Researcher: The target is a bacterial methyltransferase type 11 domain-containing protein. Its site combines helices and loops near the N-terminus with others further along the chain.

Target sequence: MSSAAQHPNTEADTEAGQAVYSPWVLRVYDFWVLALSNRLAWRCSSPRILAHYDAHVGARHLDVGVGSGWFLDRARFPASPELWLLDLNANSLRFTAERVARYQPKSVRADVLAPVDLPAGHFESIALNYLMHCLPGGFESKGAAFAHLAPALAPAGVLFGSTILNVGVDHNLFGRKLVSVYNDKGIFGNASDGLEGLRAALERSFEIVDIEVVGTVALFSARQPKP

Starting nanobody: QVQLQESGGGLVQPGGSLRLSCAASGFTFSEYHMSWVRQAPGEGREWVSVIFMGVDAAYYVDSVKGRFTIARDNVKNTLYLLMDSLKSDDTAVYYCAKLEMSRYGDIYVYWGQGTQVTVSS

Predicted complex (target, then binder):
């Protein structure tokens, strides 16, 4: 898509800009997130997050908050998967579906903070990879995402993911700057996100919860959804 | 209001050098990734380089690696592009761009008016 700033127009304010989805811009975004921010700010490497994904992903899989699809594209599925994508952003769904077109994914445009229409007990795995820190509110409210997804998880399945914490973790100078800037801009909603809040939110919906903190990133998994 | 004003374009011979500048105002310059984008006659816009906020790191399109250098001065709110070893293929209007990421993962771009670079013998 072209820039709207090439000449004045009547309703496009100069602050709004124009969204751009080119392969080069997305590679720059992936470089910023995966090579720079993960390593230098959050201190949890992209290979470590991918290892967490590979350790839990099953053959009937739902990815929630698909982003650019980088992790999903590299995931090591145990078999040829039945893959579903869930995101509020239609552009992210379209781009990620193209990136992983070999799996012929099913896309669901939905807000995970509201009830979602998913087949009960269907998925062997559900991923919320690098999602919760972007959702508004504290875990006492945005933890509803776990409750909305739990009914779609098979009895022996796993819900897993990763999120950038702010409370009870040591951010370096760069990380503190990014957290401050991103929360001010509404890019993050993790001002109150801590390990205790995350655990409590997961335990409302699941009997077995495991969380490991690497740098400022919580890597979590949850099993045995509560009735 | 975001304002980006490019300058420093001109006519230069192949193998020559040129330095572009972009004066930025209306936003907290140091908090955003900044970029140069170019558009050759009759073509779409091509990303040239990005310089990231908060780190000493940049990203370049392959065709300019080793020849172009992007830099920023957060005190003067100015973005630069030092262009060396210029080729006729570098002839384009060069735009300064501010990159803004939304919480939904969209990337919004704000453009300047551009400055013409012409590489011709």
């Amino acid at each position: 898509m072209s820039s709207a700033a090439q000449h004045p127009n009547t309703e496009a304010d100069t602050e709004a800009g124009q969204a751009v989805y080119s392969p080069w811009v997305l590679r720059v975004y992936d470089f910023w997130v995966l090579a720079l921010s993960n390593r230098l700010a959050w201190r949890c490497s992209s290979p470590r997050i991918l290892a967490h994904y590979d350790a839990h992903v099953g053959a009937r899989h739902l990815d929630v908050g698909v982003g650019s699809g980088w992790f999903l594209d590299r995931a090591r599925f145990p078999a040829s998967p039945e893959l579903w994508l869930l995101d509020l952003n239609a552009n992210s769904l379209r781009f990620t579906a193209e990136r992983v077109a070999r799996y012929q994914p099913k896309s669901v445009r939905a807000d995970v903070l509201a009830p979602v229409d998913l087949p009960a007990g269907h998925f062997e795995s559900i991923a919320l990879n690098y999602l919760m820190h972007c959702l508004p509110g504290g875990f006492e409210s945005k933890g509803a995402a776990f409750a909305h997804l739990a009914p779609a998880l098979a009895p022996a399945g796993v819900l897993f993911g990763s999120t950038i914490l702010n409370v009870g973790v040591d951010h370096n100078l760069f990380g503190r700057k990014l957290v401050s800037v991103y929360n001010d801009k509404g890019i993050f909603g993790n001002a109150s996100d801590g390990l205790e809040g995350l655990r409590a939110a997961l335990e409302r919906s699941f009997e077995i919860v495991d969380i490991e903190v690497v740098g400022t990133v919580a890597l979590f998994s949850a099993r045995q959804p509560k009735p | 209001q975001v304002q980006l004003q490019e300058s420093g374009g001109g006519l230069v011979q192949p193998g020559g050098s040129l330095r572009l500048s972009c004066a930025a105002s209306g936003f907290t310059f140091s908090e955003y990734h900044m970029s140069w984008v170019r558009q050759a006659p009759g073509e779409g816009r091509e990303w040239v380089s990005v310089i990231f906020m908060g780190v000493d790191a940049a990203y370049y399109v392959d065709s300019v690696k080793g020849r172009f250098t992007i830099a920023r001065d957060n005190v003067k709110n100015t973005l630069y592009l030092l262009m060396d070893s210029l080729k006729s293929d570098d002839t384009a209007v060069y735009y300064c761009a501010k990159l803004e990421m939304s919480r939904y993962g969209d990337i919004y771009v704000y453009w300047g008016q551009g400055t013409q670079v012409t590489v011709s013998s």

Modeller: Every structure and binding effect here is computed, not measured. Numbering is sequential along each chain, with no antibody scheme. Each trial alters the baseline, the best binder so far.

Researcher: What does the first trial, Y59I/M101Q, do?

Modeller: It is predicted to stabilize the complex and becomes the baseline. In CDR2, Ile59 keeps tyrosine's contacts with target Val28 and Phe31 but loses Trp24. In CDR3, Gln101 still meets target Tyr29 and adds Ile187. The pose shifts, bringing binder His33 against Tyr29 too. Isoleucine plausibly suits this hydrophobic helix face, but neither swap can be credited alone.

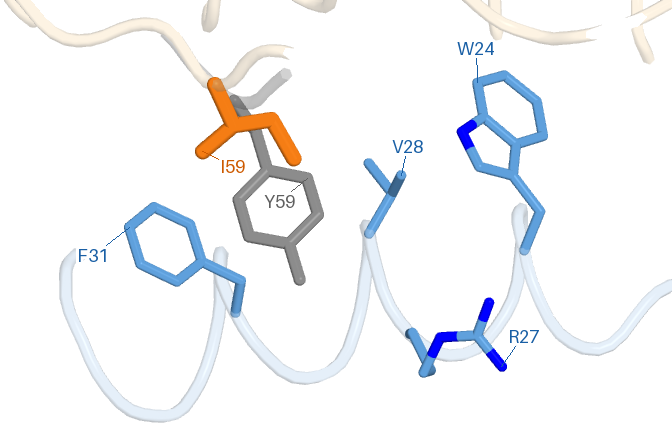
Y59I beside target Trp24, Val28 and Phe31, with the old side chain gray, the new one orange and target residues blue. These views use one predicted model apiece and draw its polar contacts as dashes; some don't hold up in repeat predictions, and the text doesn't count them.

Researcher: What about H33P/R103M?

Modeller: The modelled interaction gets much weaker. In the baseline, CDR1's His33 rests against target Tyr29 and Trp32, and CDR3's Arg103 against target Gly186. The variant cannot be placed reliably. Proline removes an aromatic ring and a backbone hydrogen-bond donor, which may matter, as may arginine's lost charge.

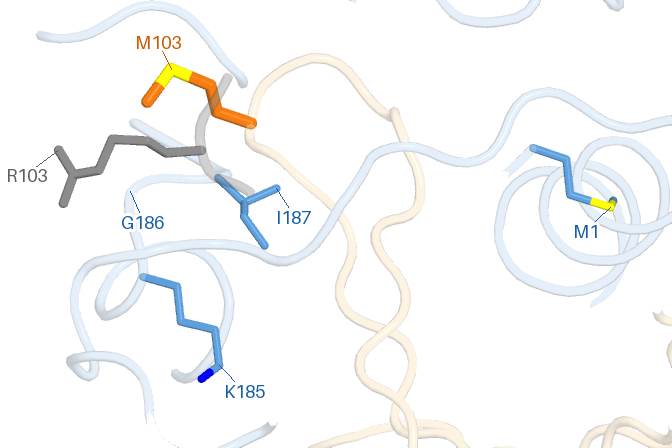
R103M near target Lys185, Gly186 and Ile187.

Researcher: And Y32P/I59V?

Modeller: It is far inferior by the score. CDR1's Tyr32 normally lies along target Lys185, while binder Ile59 covers target Val28 and Phe31. Proline might distort the loop and valine has less reach, but without a trustworthy pose this is conjecture.

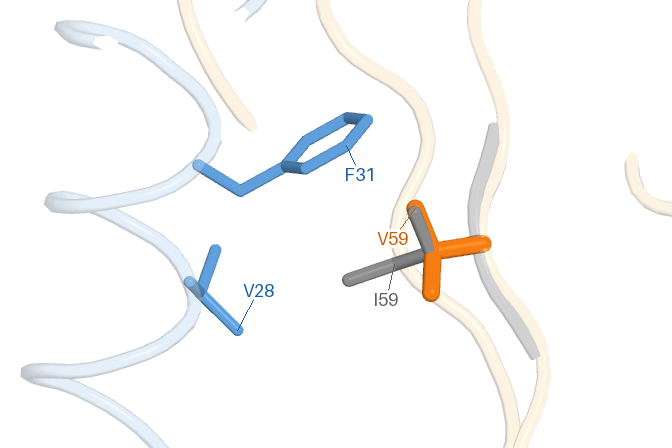
I59V laid onto the earlier pose, with target Val28 and Phe31.

Researcher: How does E31V/D106N fare?

Modeller: It is predicted to destabilize the complex. CDR1's Val31 preserves glutamate's contact with target Val181 and its backbone hydrogen bond to Lys185. CDR3's Asn106 keeps aspartate's contact with target Tyr21 and hydrogen bonds to Asn89 and Asn91, adding one to Thr10. The contacts don't explain the result, though losing two negative charges might.

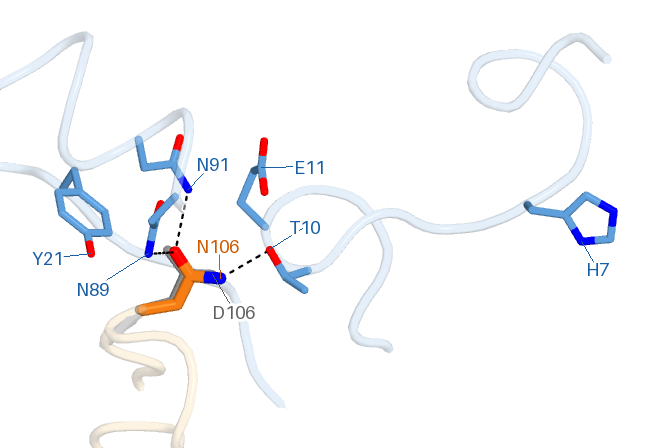
D106N among target Thr10, Tyr21, Asn89 and Asn91.

Researcher: What happens with S35Y/F52Y?

Modeller: The modelled interaction weakens greatly. Binder Ser35 only grazes target Trp24, whereas Tyr35 reaches target Trp32 and Val33. Binder Phe52 sits among target Val28, Phe31, Trp32 and Leu36. As tyrosine it keeps only Leu36, adding Phe174 and a hydrogen bond to Val33's backbone. Binder His33 loses both aromatic partners as the pose moves, so the added bulk may disrupt a close fit.

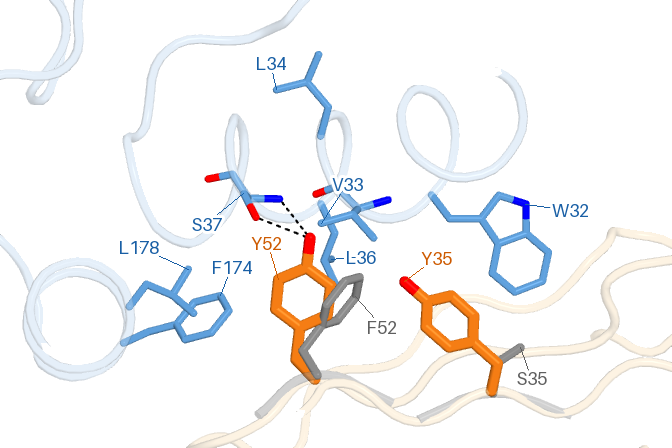
S35Y/F52Y with the old binder laid onto the new pose, near target Trp32, Val33, Leu36 and Phe174.

Researcher: What does H33A/Q101Y give?

Modeller: By the score, a far inferior design. Alanine removes the binder ring touching target Tyr29 and Trp32, while tyrosine enlarges the side chain facing target Tyr29 and Ile187. No dependable pose emerges, so the new contacts are unknown.

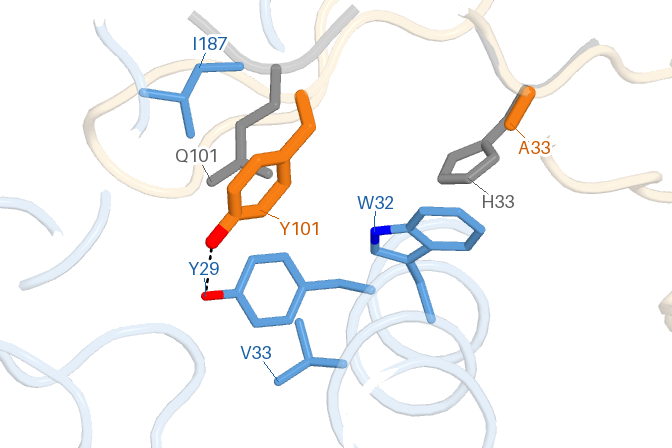
H33A/Q101Y with target Tyr29, Trp32 and Ile187.

Researcher: And Y104A alone?

Modeller: The modelled interaction is essentially unchanged, and the baseline stays. This CDR3 residue hydrogen-bonds to target Asn89 through its own backbone, which alanine also does despite a shifted pose. The ring therefore seems dispensable.

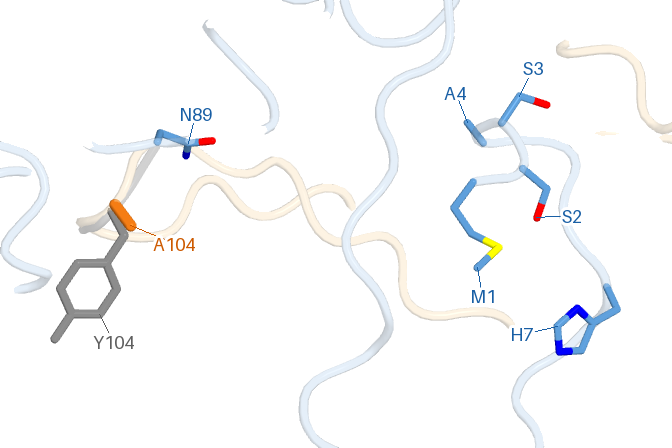
Y104A near target Asn89 and the target's N-terminal residues.

Researcher: How about V50Y/R103Q?

Modeller: The pair is predicted to destabilize the complex severely. CDR2's Val50 fits against target Trp24 and Val28. Tyrosine instead meets Tyr29, which binder His33 and Gln101 both lose as the pose shifts. Binder Gln103 retains arginine's contact with target Gly186, so crowding at position 50 is the likelier cause, though it isn't isolated.

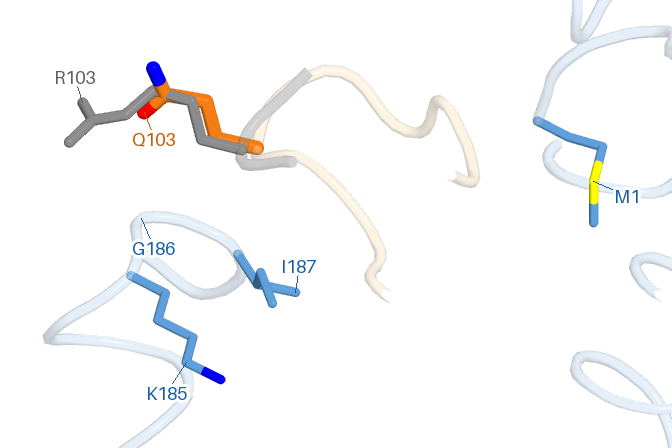
R103Q beside target Lys185, Gly186 and Ile187.

Researcher: What does Y108T do?

Modeller: It makes the modelled interaction much weaker. CDR3's Tyr108 lies over target Gln18 and Ala19, while threonine touches Gly17 and Gln18. The binder moves, its Phe52 losing target Val28 and its Met53 losing target Trp32. The broad ring may help position the whole nanobody.

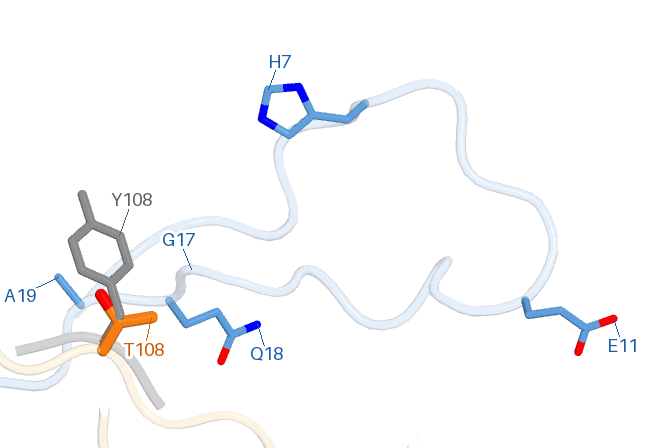
Y108T against target Gly17, Gln18 and Ala19.

Researcher: And H33M/M53S?

Modeller: That variant is far inferior by the score. Flexible methionine replaces the binder ring beside target Tyr29 and Trp32, and small, polar serine replaces CDR2's hydrophobic contact with target Trp32 and Leu178. Either could loosen the fit, but the pose is too uncertain to tell.

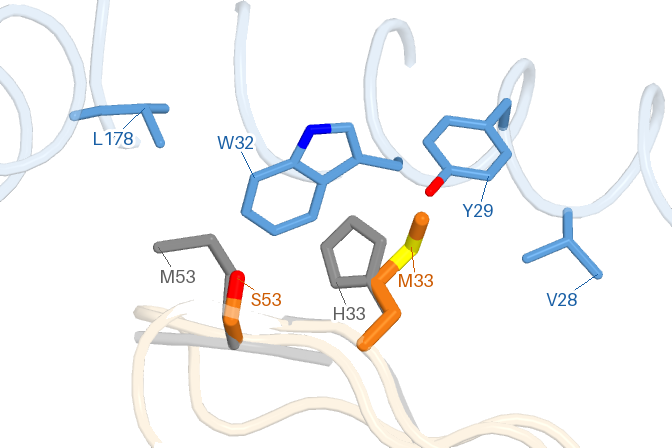
H33M/M53S laid onto the earlier pose, with target Tyr29, Trp32 and Leu178.

Researcher: What comes of I59Y/Y108M?

Modeller: It is predicted to destabilize the complex greatly. The nanobody adopts a different pose, with its restored Tyr59 meeting target Trp32 and Leu36 instead of Val28 and Phe31. Binder residue 108 leaves target Gln18 and Ala19 and merely brushes Val25. This fits a positioning role for binder Tyr108, although both swaps may contribute.

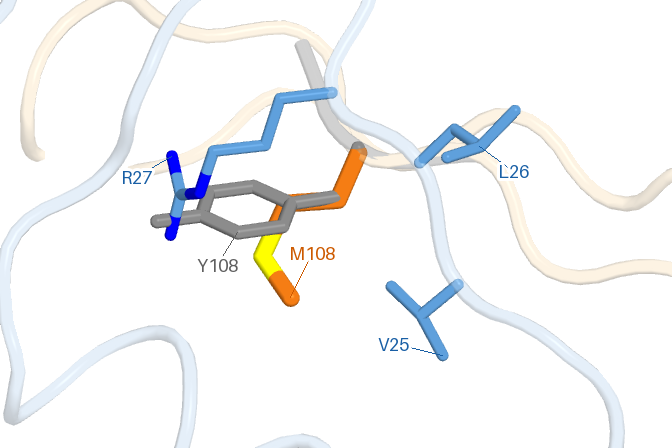
Y108M with the old binder laid onto the new pose, near target Val25, Leu26 and Arg27.

Researcher: How does I59L/Y104M compare?

Modeller: The modelled interaction gets far weaker. Binder residue 59 again trades target Val28 and Phe31 for Trp32 and Leu36. Binder Met104 loses the backbone bond to target Asn89 and only skims Gly67, Asp87 and Leu131. Since alanine is tolerated at 104, losing that ring is an unlikely explanation. Leucine's different branching or methionine's own placement may drive the shift.

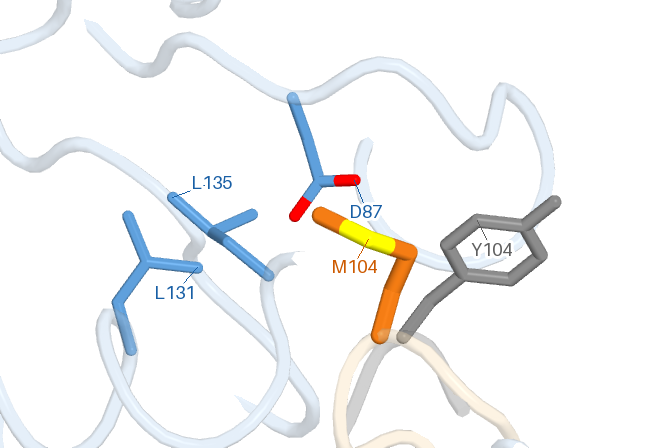
Y104M with the old binder laid onto the new pose, near target Asp87, Leu131 and Leu135.

Researcher: What about G54F?

Modeller: It is superior by the score and joins the baseline. CDR2's Gly54 scarcely reaches target Phe174, whereas phenylalanine nestles against Phe174, Lys177, Leu178 and Val181. Covering this largely nonpolar helix face probably outweighs the contacts lost as the pose adjusts, including binder Ala57's with target Leu36. Binder Met53 also exchanges target Leu178 for Tyr182.

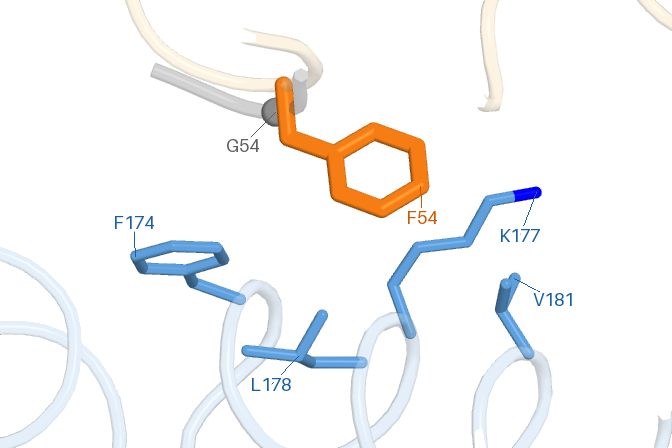
G54F with target Phe174, Lys177, Leu178 and Val181.

Researcher: And H33F/K98R?

Modeller: The modelled interaction gets stronger, so both swaps carry forward. Binder Phe33 keeps histidine's partners, target Tyr29 and Trp32, and its less polar ring may suit them better. CDR3's Lys98 has no consistent contact, but arginine hydrogen-bonds to target Glu15's backbone. Binder Glu100 also gains a salt bridge with target Lys185. The trial doesn't separate the two swaps' contributions.

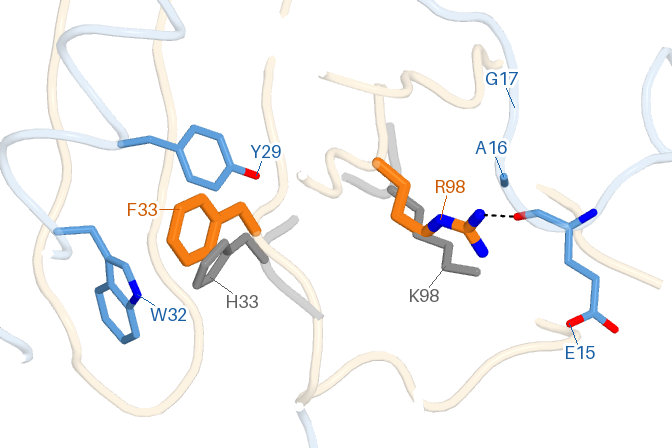
H33F/K98R with target Glu15, Tyr29 and Trp32.

Researcher: What does M53K do?

Modeller: It is predicted to destabilize the complex, so methionine stays. Binder Lys53 touches the same target residues, Trp32 and Tyr182, and contacts alone don't explain the decline. Partly burying a charge there may be costly.

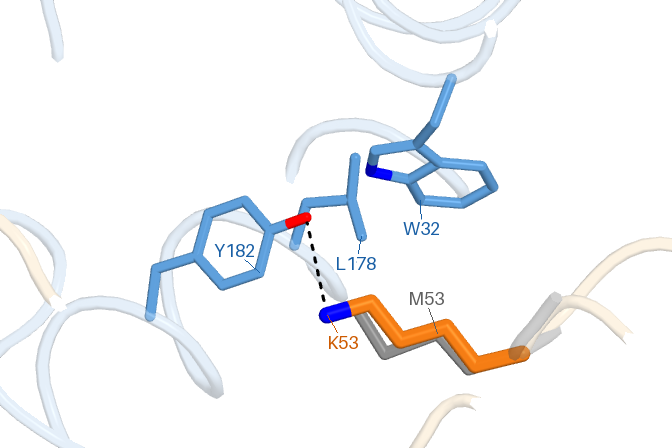
M53K beside target Trp32, Leu178 and Tyr182.

Researcher: Which design is best overall?

Modeller: The one carrying H33F/G54F/Y59I/K98R/M101Q. It is far superior to the start by the score, with a confidently predicted interface.

Its sequence: QVQLQESGGGLVQPGGSLRLSCAASGFTFSEYFMSWVRQAPGEGREWVSVIFMFVDAAIYVDSVKGRFTIARDNVKNTLYLLMDSLKSDDTAVYYCARLEQSRYGDIYVYWGQGTQVTVSS

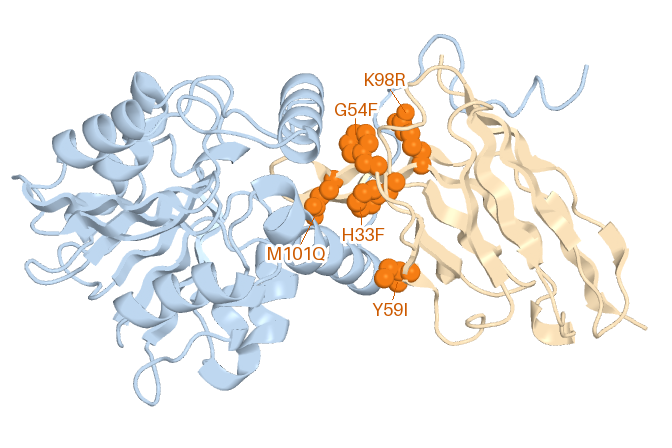
The final complex, with the target pale blue, the binder pale orange and side chains differing from the start as orange spheres.

Researcher: So what does this target want from a binder?

Modeller: The predictions favor hydrophobic coverage of two helices. Binder Phe33, Trp47, Val50, Phe52 and Ile59 cover the target from Trp24 to Leu36. Binder Phe54, the only gain isolated as a single swap, covers target Phe174 to Val181, and uncharged Met53 on the binder spans both helices.

They also favor a CDR3 that follows the target's loops, with backbone hydrogen bonds from binder Ile107 and Val109 to target Val20 and Gln18, and tyrosine kept at 108. Binder Arg98, Glu100, Arg103 and Asp106 supply polar links, while position 104 tolerates alanine.

The predictions argue against lysine at binder position 53 and threonine at 108. Less certainly, because those swaps come in pairs, they disfavor proline in CDR1, a nonaromatic residue at 33, and tyrosine at 35, 50 or 52.